Target: coupling protein CheW from unclassified Porticoccaceae (possibly a single domain of it).

Target sequence: MSKVKQLFSAISSVASRFSESAHGLPAQKQIVEARKLIAFNLLGHSYLIPLNEVGEILELPKSTKLPRVKSWVTGLANVRGRLLPIIDLAAFLGGSLTSAARDRRVLVLDINNVYVGVVVDAVQGIKSLPVDQYQTVSSQCPMASFTDGVFVEKEQSIALFCARKLIEDDQFMSVAI

Starting binder sequence: SELERFAERMLKFFMGLARAVTEHIEENGGENSEEQRRRQEAVLPLIEEAIKEYARQLEELERRAAQ

Predicted complex (target, then binder):
């Protein structure tokens, strides 16, 4: 019994890596694992963020400004009854948003009980990139502290924003002056 | 756990916002404009509710970890 279960487990693992629906049918194609990513612009650079780390993308909402907070805390918005802090990510990084206000977007970070909106210069769209195009290398960019590596596509490198690193950053959590 | 850590960080985040608003009200002592006071009075309860929600989430996570 245990050897048979081990064999089925091994077969199932191989099948899942190369076919999504092979039961009863021959495998017609190999499936390369890919990540769905949102492409966005900030401070003259392009970045990627995993789609599953963004709950939604908003036009810049009206927000209530707060006294005695860091300048990069834009304010608080009410989004369908939930309180969303709005963070000027460019200002947090020591720069300024360069896009026109109508082009700016808020990426709502919704991971592991985190709910915070970060303003970016633009959202370009969704990409699906093979995971084997990812390299863990340092980036020379404004967000270098909040990236782990880059996706390489057609001789271009695009850094992957790691929202967890932002949330774990003590300066980001230090909101009061 | 990461869930517990991040809930704790969001709690600290909102407590920082509440402190900033509260200290501003205290330092301006009755010189607040009616409009400013109205905004502060409206937003502070929302911040406090967020603090309570994150505190509740931490308590739930701690209860699960004790099992």
């Amino acid at each position: 019994m245990s050897k048979v279960k081990q064999l089925f487990s091994a077969i199932s693992s191989v099948a899942s890596r190369f076919s999504e629906s092979a039961h009863g049918l021959p495998a017609q194609k190999q499936i390369v694992e890919a990540r769905k990513l949102i492409a966005f612009n900030l401070l003259g650079h392009s970045y990627l963020i995993p789609l599953n780390e963004v709950g939604e993308i908003l036009e810049l909402p009206k927000s209530t400004k707060l006294p005695r907070v860091k300048s990069w805390v834009t304010g608080l918005a009410n989004v369908r009854g939930r309180l969303l802090p709005i963070i000027d990510l460019a200002a947090f990084l020591g720069g300024s948003l360069t896009s026109a206000a109508r082009d700016r977007r808020v990426l709502v970070l919704d991971i592991n009980n985190v709910y915070v909106g970060v303003v970016v210069d633009a959202v370009q769209g969704i990409k699906s990139l093979p995971v084997d195009q990812y390299q863990t290398v340092s980036s020379q960019c404004p967000m270098a502290s909040f990236t782990d590596g880059v996706f390489v596509e057609k001789e271009q490198s695009i850094a992957l924003f790691c929202a967890r690193k932002l949330i774990e950053d003590d300066q980001f959590m230090s909101v009061a002056i | 756990s990461e869930l517990e850590r991040f809930a704790e960080r969001m709690l600290k985040f909102f407590m920082g916002l509440a402190r900033a608003v509260t200290e501003h009200i205290e330092e301006n002592g009755g010189e607040n404009s009616e409009e400013q006071r109205r905004r502060q009075e409206a937003v502070l309860p929302l911040i406090e509710e967020a603090i309570k929600e994150y505190a509740r989430q931490l308590e739930e996570l701690e209860r699960r970890a004790a099992q």

Every structure and binding outcome described here was predicted by computation rather than measured.

## Variant 1: I47V, Y54E

I47V and Y54E, both in the binder's second helix, were together predicted to be very harmful, and the starting design remained the incumbent. Binder Ile47 had rested against target Leu76, while Tyr54 had lain against target Asn113 and hydrogen-bonded to its backbone. The variant could not be placed reliably on the target. A shorter valine and a charged glutamate may each have undermined those contacts, but their effects could not be separated.

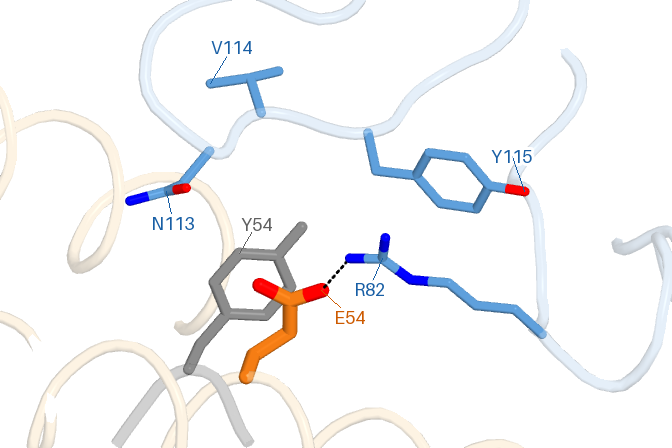
Y54E near target Arg82, Asn113, Val114 and Tyr115, with the old side chain gray, the new one orange and target residues blue. Only one of the repeated predictions is pictured each time, with dashes for its possible hydrogen bonds; the text counts only contacts that most of the models share.

## Variant 2: L58I

With L58I, the modelled interaction got stronger, and this variant became the incumbent. Neither side chain at this second-helix position kept steady contact with the target. Elsewhere, binder Phe13 gained contacts with target Ile87 and Phe172, and binder Lys12 reached target Met173. Binder Tyr54 stopped packing against target Asn113, and binder Glu2 no longer sat near the like charge of target Glu168. The branched isoleucine may have acted indirectly, by adjusting how the helices sat together.

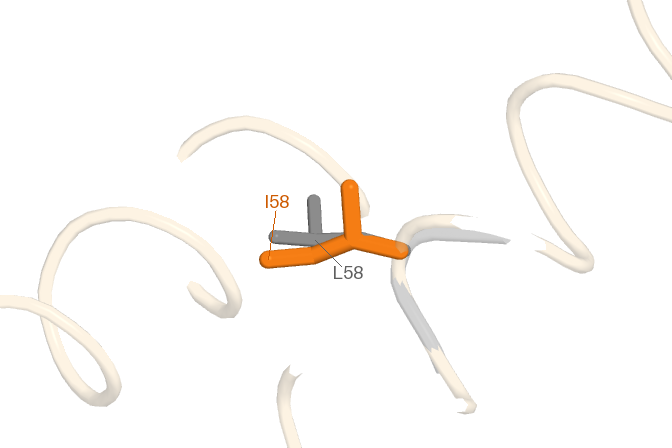
L58I, with no target residue close enough to be drawn.

## Variant 3: L17M, Q40A, L61A

The modelled interaction weakened under L17M, Q40A and L61A, so they were dropped. In the first helix, Met17 kept leucine's contact with target Leu66 but traded Val175 for Leu76 and Pro85. In the second, Ala40 only grazed target Pro67, where glutamine had packed, and Ala61 lost a faint touch on target Asn113. Binder Phe14 also left target Leu83, and binder His24 lost its hydrogen bond to target Arg68. Thinner packing may have outweighed the gains, though no edit was isolated.

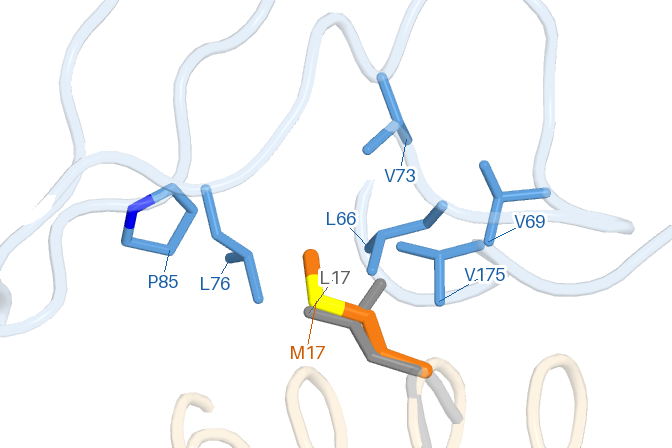
L17M among target Leu66, Val69, Val73, Leu76, Pro85 and Val175.

## Variant 4: L17F

L17F alone was predicted to be harmless but no help, and the incumbent stayed. The binder's new ring kept target Leu66 and Val175 and extended to Val73, Leu76 and Pro85. Binder Phe13 picked up target Val116, while binder Val43 lost target Leu66. This hydrophobic patch apparently had room for an aromatic group, yet the extra contacts brought no predicted benefit.

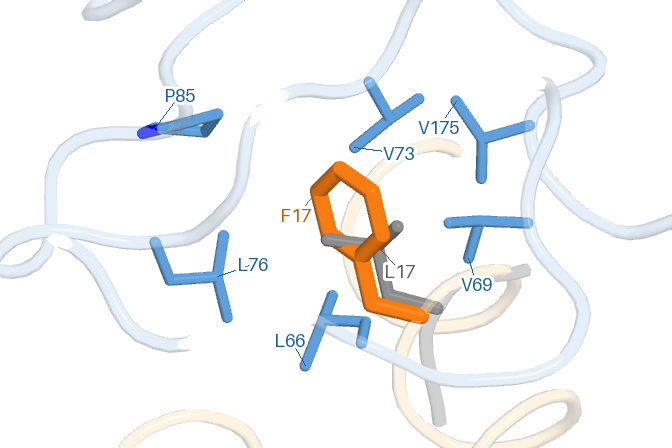
L17F with target Leu66, Val73, Leu76, Pro85 and Val175.

## Variant 5: I47N

I47N made the modelled interaction far weaker and was discarded. Binder Ile47 had packed against target Leu76; with asparagine there, no dependable binding arrangement emerged. An amide is costly to bury without hydrogen-bond partners, so this position probably needed a nonpolar side chain. The result also made it plausible, without proving it, that shortening Ile47 had contributed to the loss in variant 1.

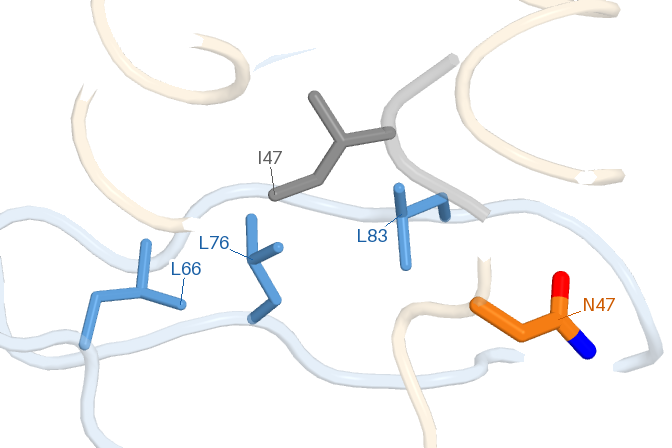
I47N laid onto the earlier design's pose, beside target Leu66, Leu76 and Leu83.

## Variant 6: R9L

R9L left the modelled interaction essentially unchanged and was not kept. Arg9, in the binder's first helix, had formed a salt bridge with target Asp170 and hydrogen bonds to the backbone of Ile167 and Glu168. Leucine gave these up but still packed against target Ile167, Glu168 and Met173. That suggested the nonpolar stretch of the arginine supplied much of its value.

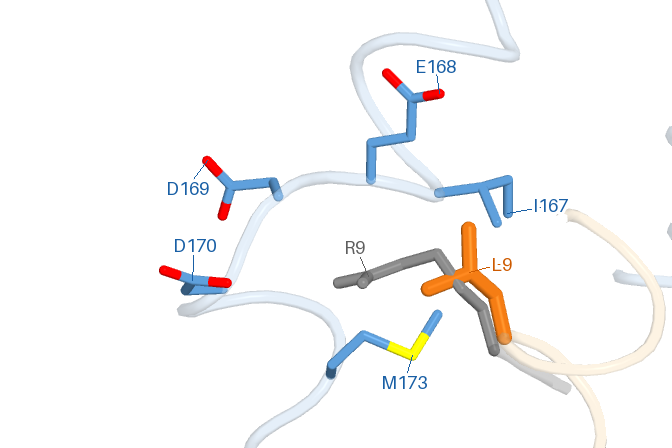
R9L beside target Ile167, Glu168, Asp170 and Met173.

## Variant 7: E2N, F14M, A20V

The first-helix edits E2N, F14M and A20V were predicted to be severely harmful as a set, and none was carried forward. Binder Asn2 lost glutamate's hydrogen bond to target Asn112 and its salt bridge with Arg164. Met14 still met target Leu83 and Pro85, though without a broad ring. Val20 kept target Arg68 but exchanged Ala176 for Pro67. Along the same helix, Phe6, Arg9 and Lys12 lost packing on target Arg164, Ile167 and Met173, respectively. The helix may have shifted, but no single edit could be blamed.

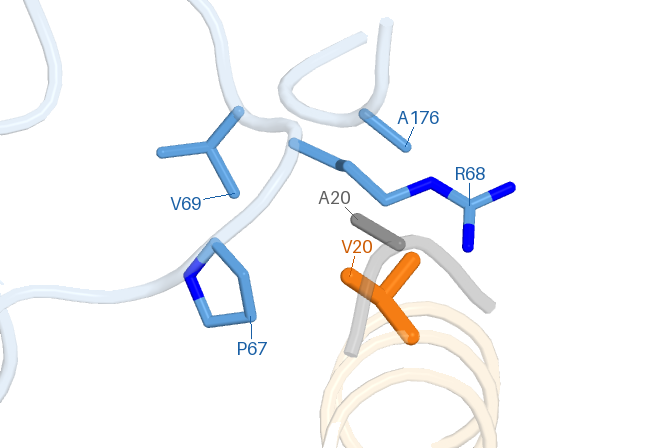
A20V near target Pro67, Arg68, Val69 and Ala176.

## Variant 8: F6M, F14W

Combining F6M and F14W strengthened the modelled interaction, and both passed into the new incumbent. Binder Met6 retained phenylalanine's contacts with target Asn112, Val114, Arg164, Ile167 and Glu168. Binder Trp14 kept target Leu83 and Pro85 and added Leu76. In the second helix, Tyr54 regained its packing on target Asn113, while Leu46 drew back from target Leu83. The larger indole may have covered the hydrophobic surface better, or the flexible methionine may have fitted more easily; the credit belonged to the pair.

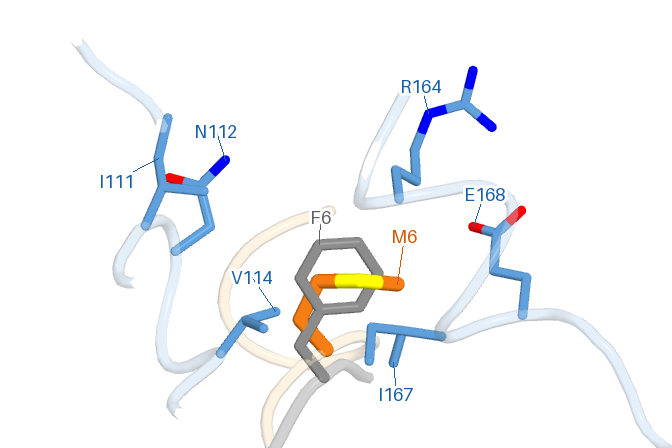
F6M among target Ile111, Asn112, Val114, Arg164, Ile167 and Glu168.

## Variant 9: E2I, Q40F, Q57E

E2I, Q40F and Q57E were jointly predicted to be helpful, and the incumbent took on all three. Binder Ile2 replaced a hydrogen bond to target Asn112 with packing against Asn112 and Arg164. Binder Phe40 lay against target Pro67, as glutamine had, and Glu57 settled onto target Asn113, which Gln57 had only brushed. Aromatic rings pair well with proline, and isoleucine can rest on the carbon portions of polar side chains. Better packing was therefore a plausible explanation, with each edit's share unknown.

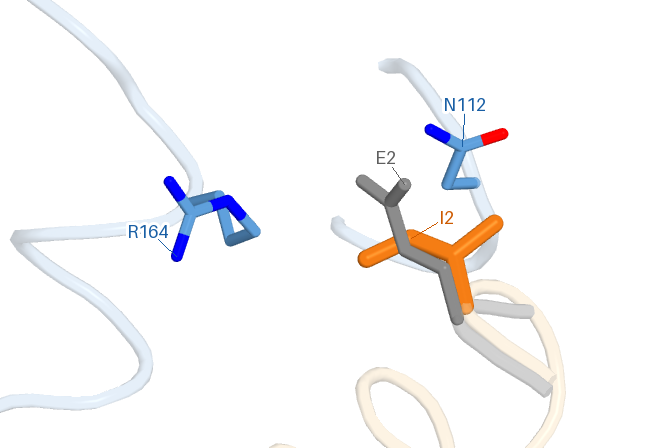
E2I next to target Asn112 and Arg164.

## Variant 10: E23T, E57R

After E23T and E57R, the modelled interaction was about as strong as before, so the incumbent stood. Binder Thr23 packed against target Arg68, which glutamate had scarcely reached. Binder Arg57 exchanged packing on target Asn113 for a hydrogen bond, but also brought positive charge near target Arg82. Binder Met10 lost target Ile167. These changes may have offset one another, or each may have mattered little.

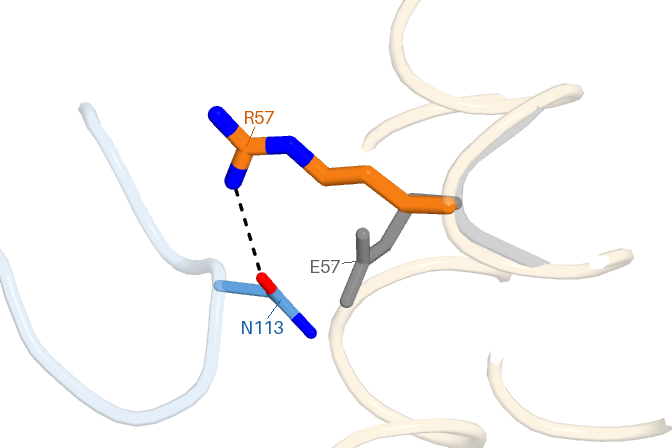
E57R beside target Asn113.

## Variant 11: L3Q, L17F, E57R

L3Q, L17F and E57R together were predicted to be neutral and were not adopted. Like leucine, binder Gln3 lay against target Asn112 and hydrogen-bonded through its backbone to Asn113, a bond that needs no particular side chain. Binder Phe17 added target Val73 and Pro85, and Arg57 again hydrogen-bonded to target Asn113. Binder His24 lost its hydrogen bond to target Arg68. Reversing the charge at position 57 again appeared to be tolerated.

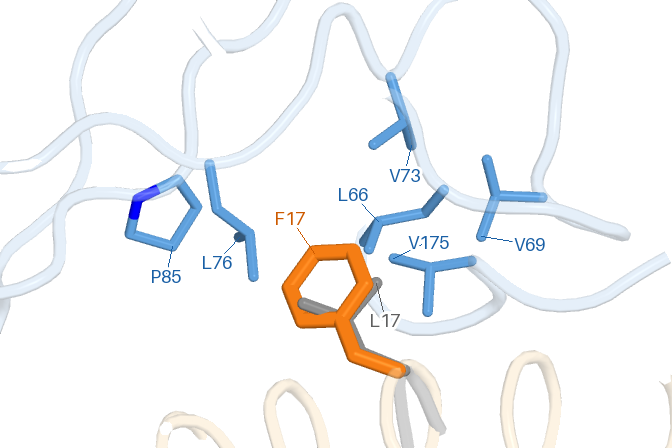
L17F near target Leu66, Val73, Pro85 and Val175.

## Variant 12: L3Q, L17F

Pairing just L3Q and L17F made no appreciable difference to the modelled interaction, and the incumbent was retained. Binder Gln3 now added a hydrogen bond to target Asn112, and binder Phe17 reached target Leu76 as well as Val73 and Pro85, while keeping leucine's partners. The similar outcome with and without E57R suggested that Arg57 had not been masking a substantial benefit in variant 11.

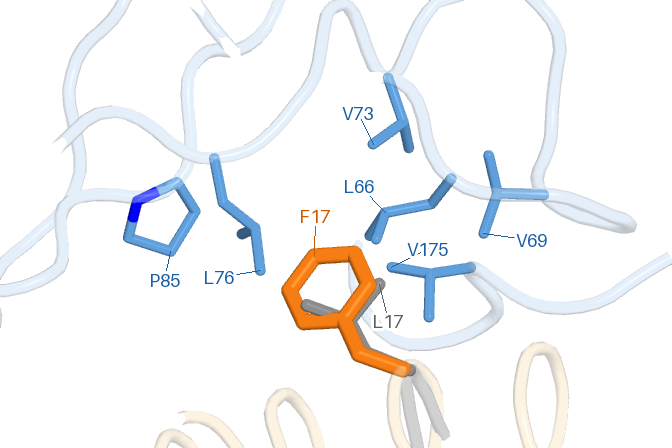
L17F surrounded by target Leu66, Val69, Val73, Leu76, Pro85 and Val175.

## Variant 13: L17F, K52E

L17F with K52E was predicted to be harmless, without displacing the incumbent. Binder position 52, in the second helix, had no lasting target contact with either charge. Binder Phe17 again spread from target Leu66 and Val175 to Val73, Leu76 and Pro85, while binder Met10 gained target Tyr115 and Phe13 gained target Val116. The contacts did not explain why this broader packing brought no gain.

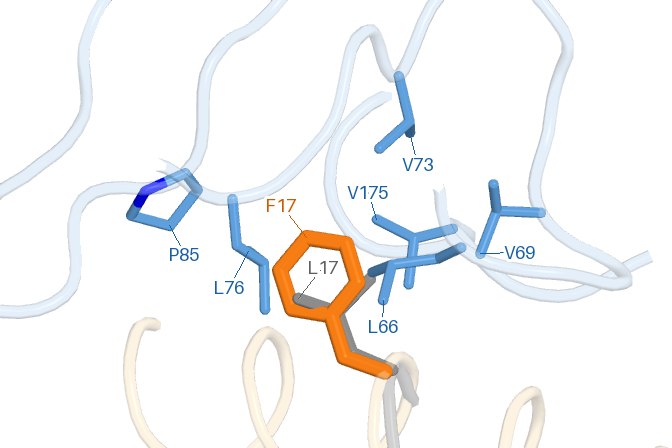
L17F alongside target Leu66, Val73, Leu76, Pro85 and Val175.

## Variant 14: L17F, E23T, R64E

The modelled interaction held level with L17F, E23T and R64E, which were set aside. Binder Phe17 made the same wider contacts, and Thr23 again moved onto target Arg68, while binder Val43 lost target Leu66. Neither arginine nor glutamate at binder position 64 engaged the target steadily. Across these backgrounds, leucine seemed to supply what position 17 needed.

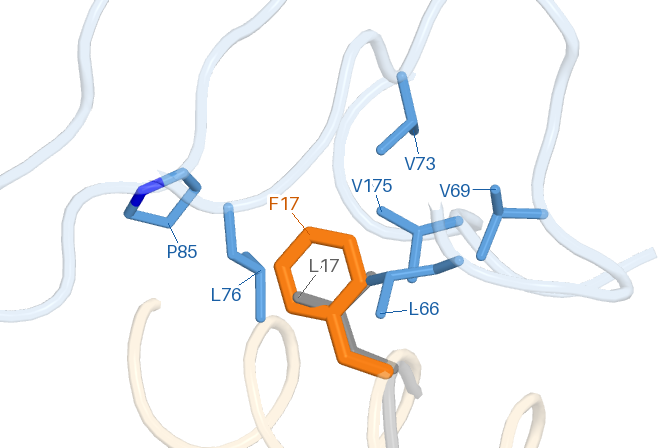
L17F with target Leu66, Val69, Val73, Leu76, Pro85 and Val175.

## Variant 15: R5E, H24Y, L46N

R5E, H24Y and L46N had little net effect on the modelled interaction, leaving the incumbent in place. Binder Glu5 put a like charge near target Glu168, which arginine had only skimmed. Binder Tyr24 kept histidine's packing on target Pro67 and Arg68 but lost the hydrogen bond to Arg68. Binder Asn46, like leucine, hardly met target Leu83. Asparagine was probably tolerated here, unlike at neighboring position 47, because position 46 lay at the rim of the interface.

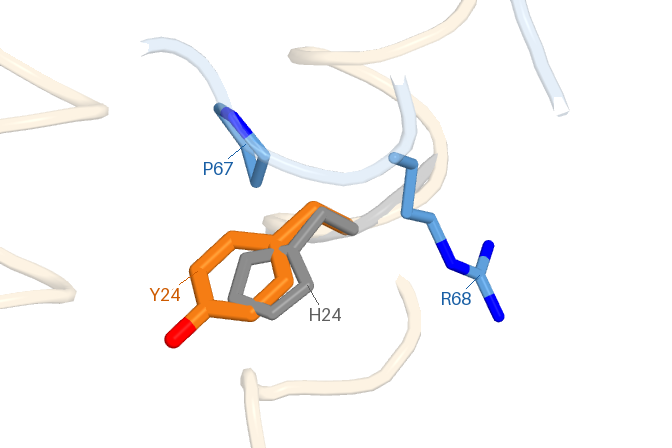
H24Y beside target Pro67 and Arg68.

## Variant 16: I2W, V21D, E23Y

With I2W, V21D and E23Y, the modelled interaction became much weaker, and the edits were rejected. Binder Ile2 had packed on target Asn112 and Arg164, Val21 had rested on target Pro67, and Glu23 had been marginally in touch with target Arg68. The variant yielded no trustworthy pose from which to read new contacts. Aspartate against a nonpolar proline was a plausible cause, as was crowding by tryptophan, but none of the edits was tested alone.

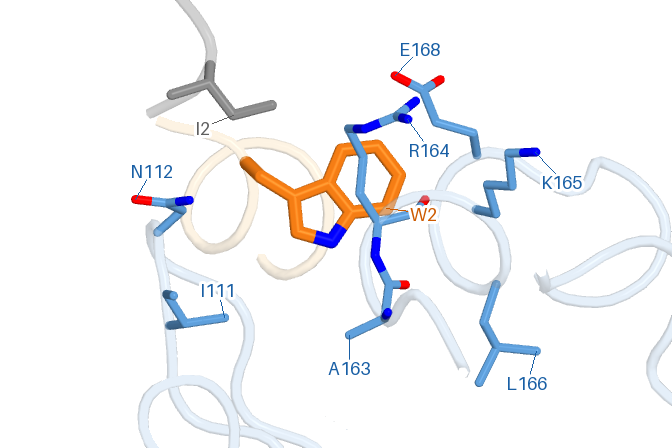
I2W laid onto the earlier design's pose, near target Ile111, Asn112, Arg164 and Glu168.

## Variant 17: F13M, E23T

Predictions for F13M and E23T came out about even with the incumbent, which was kept. Binder Met13 held target Pro85, Phe172, Met173 and Val175 but lost Ile87. Binder Thr23 packed against target Arg68 as binder Glu27 stopped doing so, and binder Met10 traded target Ile167 for Tyr115. A flexible hydrophobic chain seemed able to do most of the ring's work here.

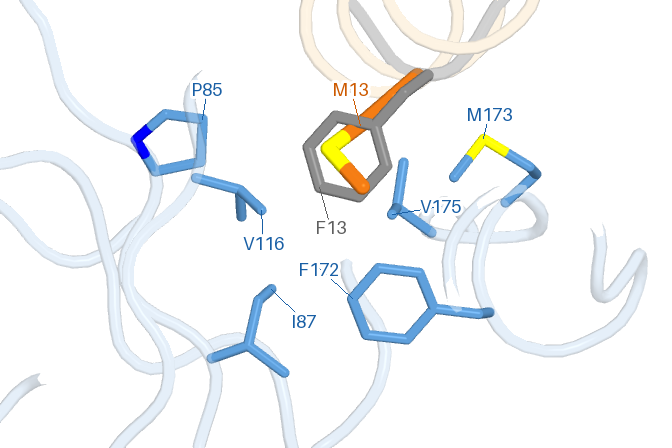
F13M among target Pro85, Ile87, Val116, Phe172, Met173 and Val175.

## What the predictions favored

The best design overall was variant 9, carrying E2I, F6M, F14W, Q40F, Q57E and L58I. Its interface was modelled with confidence, and its predicted interaction was far stronger than the starting design's.

Final binder sequence: SILERMAERMLKFWMGLARAVTEHIEENGGENSEEQRRRFEAVLPLIEEAIKEYAREIEELERRAAQ

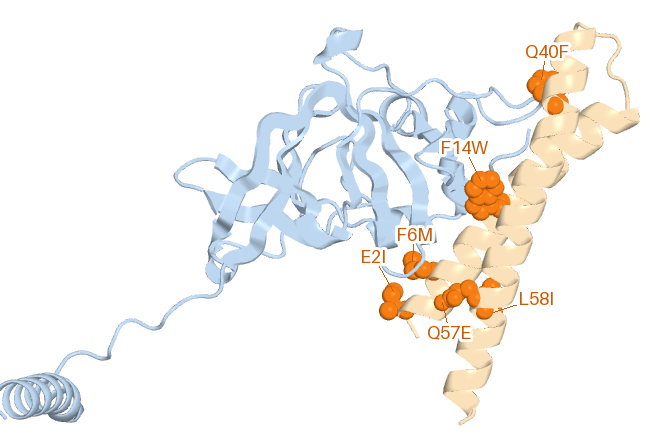
The final complex, with the target pale blue, the binder pale orange and side chains that differ from the start as orange spheres.

The predictions favored a largely hydrophobic binder face. On the first helix, Ile2, Met6 and Met10 covered the target's surface around Asn112, Val114, Arg164 and Ile167. Binder Phe13, Trp14 and Leu17 covered the patch formed by target Leu66, Leu76, Leu83, Pro85 and Val175. Large nonpolar side chains suited this center, although methionine was tolerated at position 13 and phenylalanine offered no advantage at 17.

On the second helix, Ile47 against target Leu76 was the clearest requirement, and Ile58 was favored despite lacking steady target contact. Binder Val21 and Phe40 gave target Pro67 nonpolar partners. Around the edges, binder His24 and Glu27 met target Arg68, and binder Tyr54 and Glu57 met target Asn113. Individual polar bonds at binder positions 9 and 24 appeared dispensable where packing remained, and charge reversals at 5, 52, 57 and 64 were tolerated in the combinations tried.

Above all, the predictions argued against a polar side chain at binder position 47. Less certainly, since the edits came in groups, they cautioned against acidic residues at 21 or 54, a very bulky residue at 2, smaller side chains at 14 or 40, and a larger one at 20.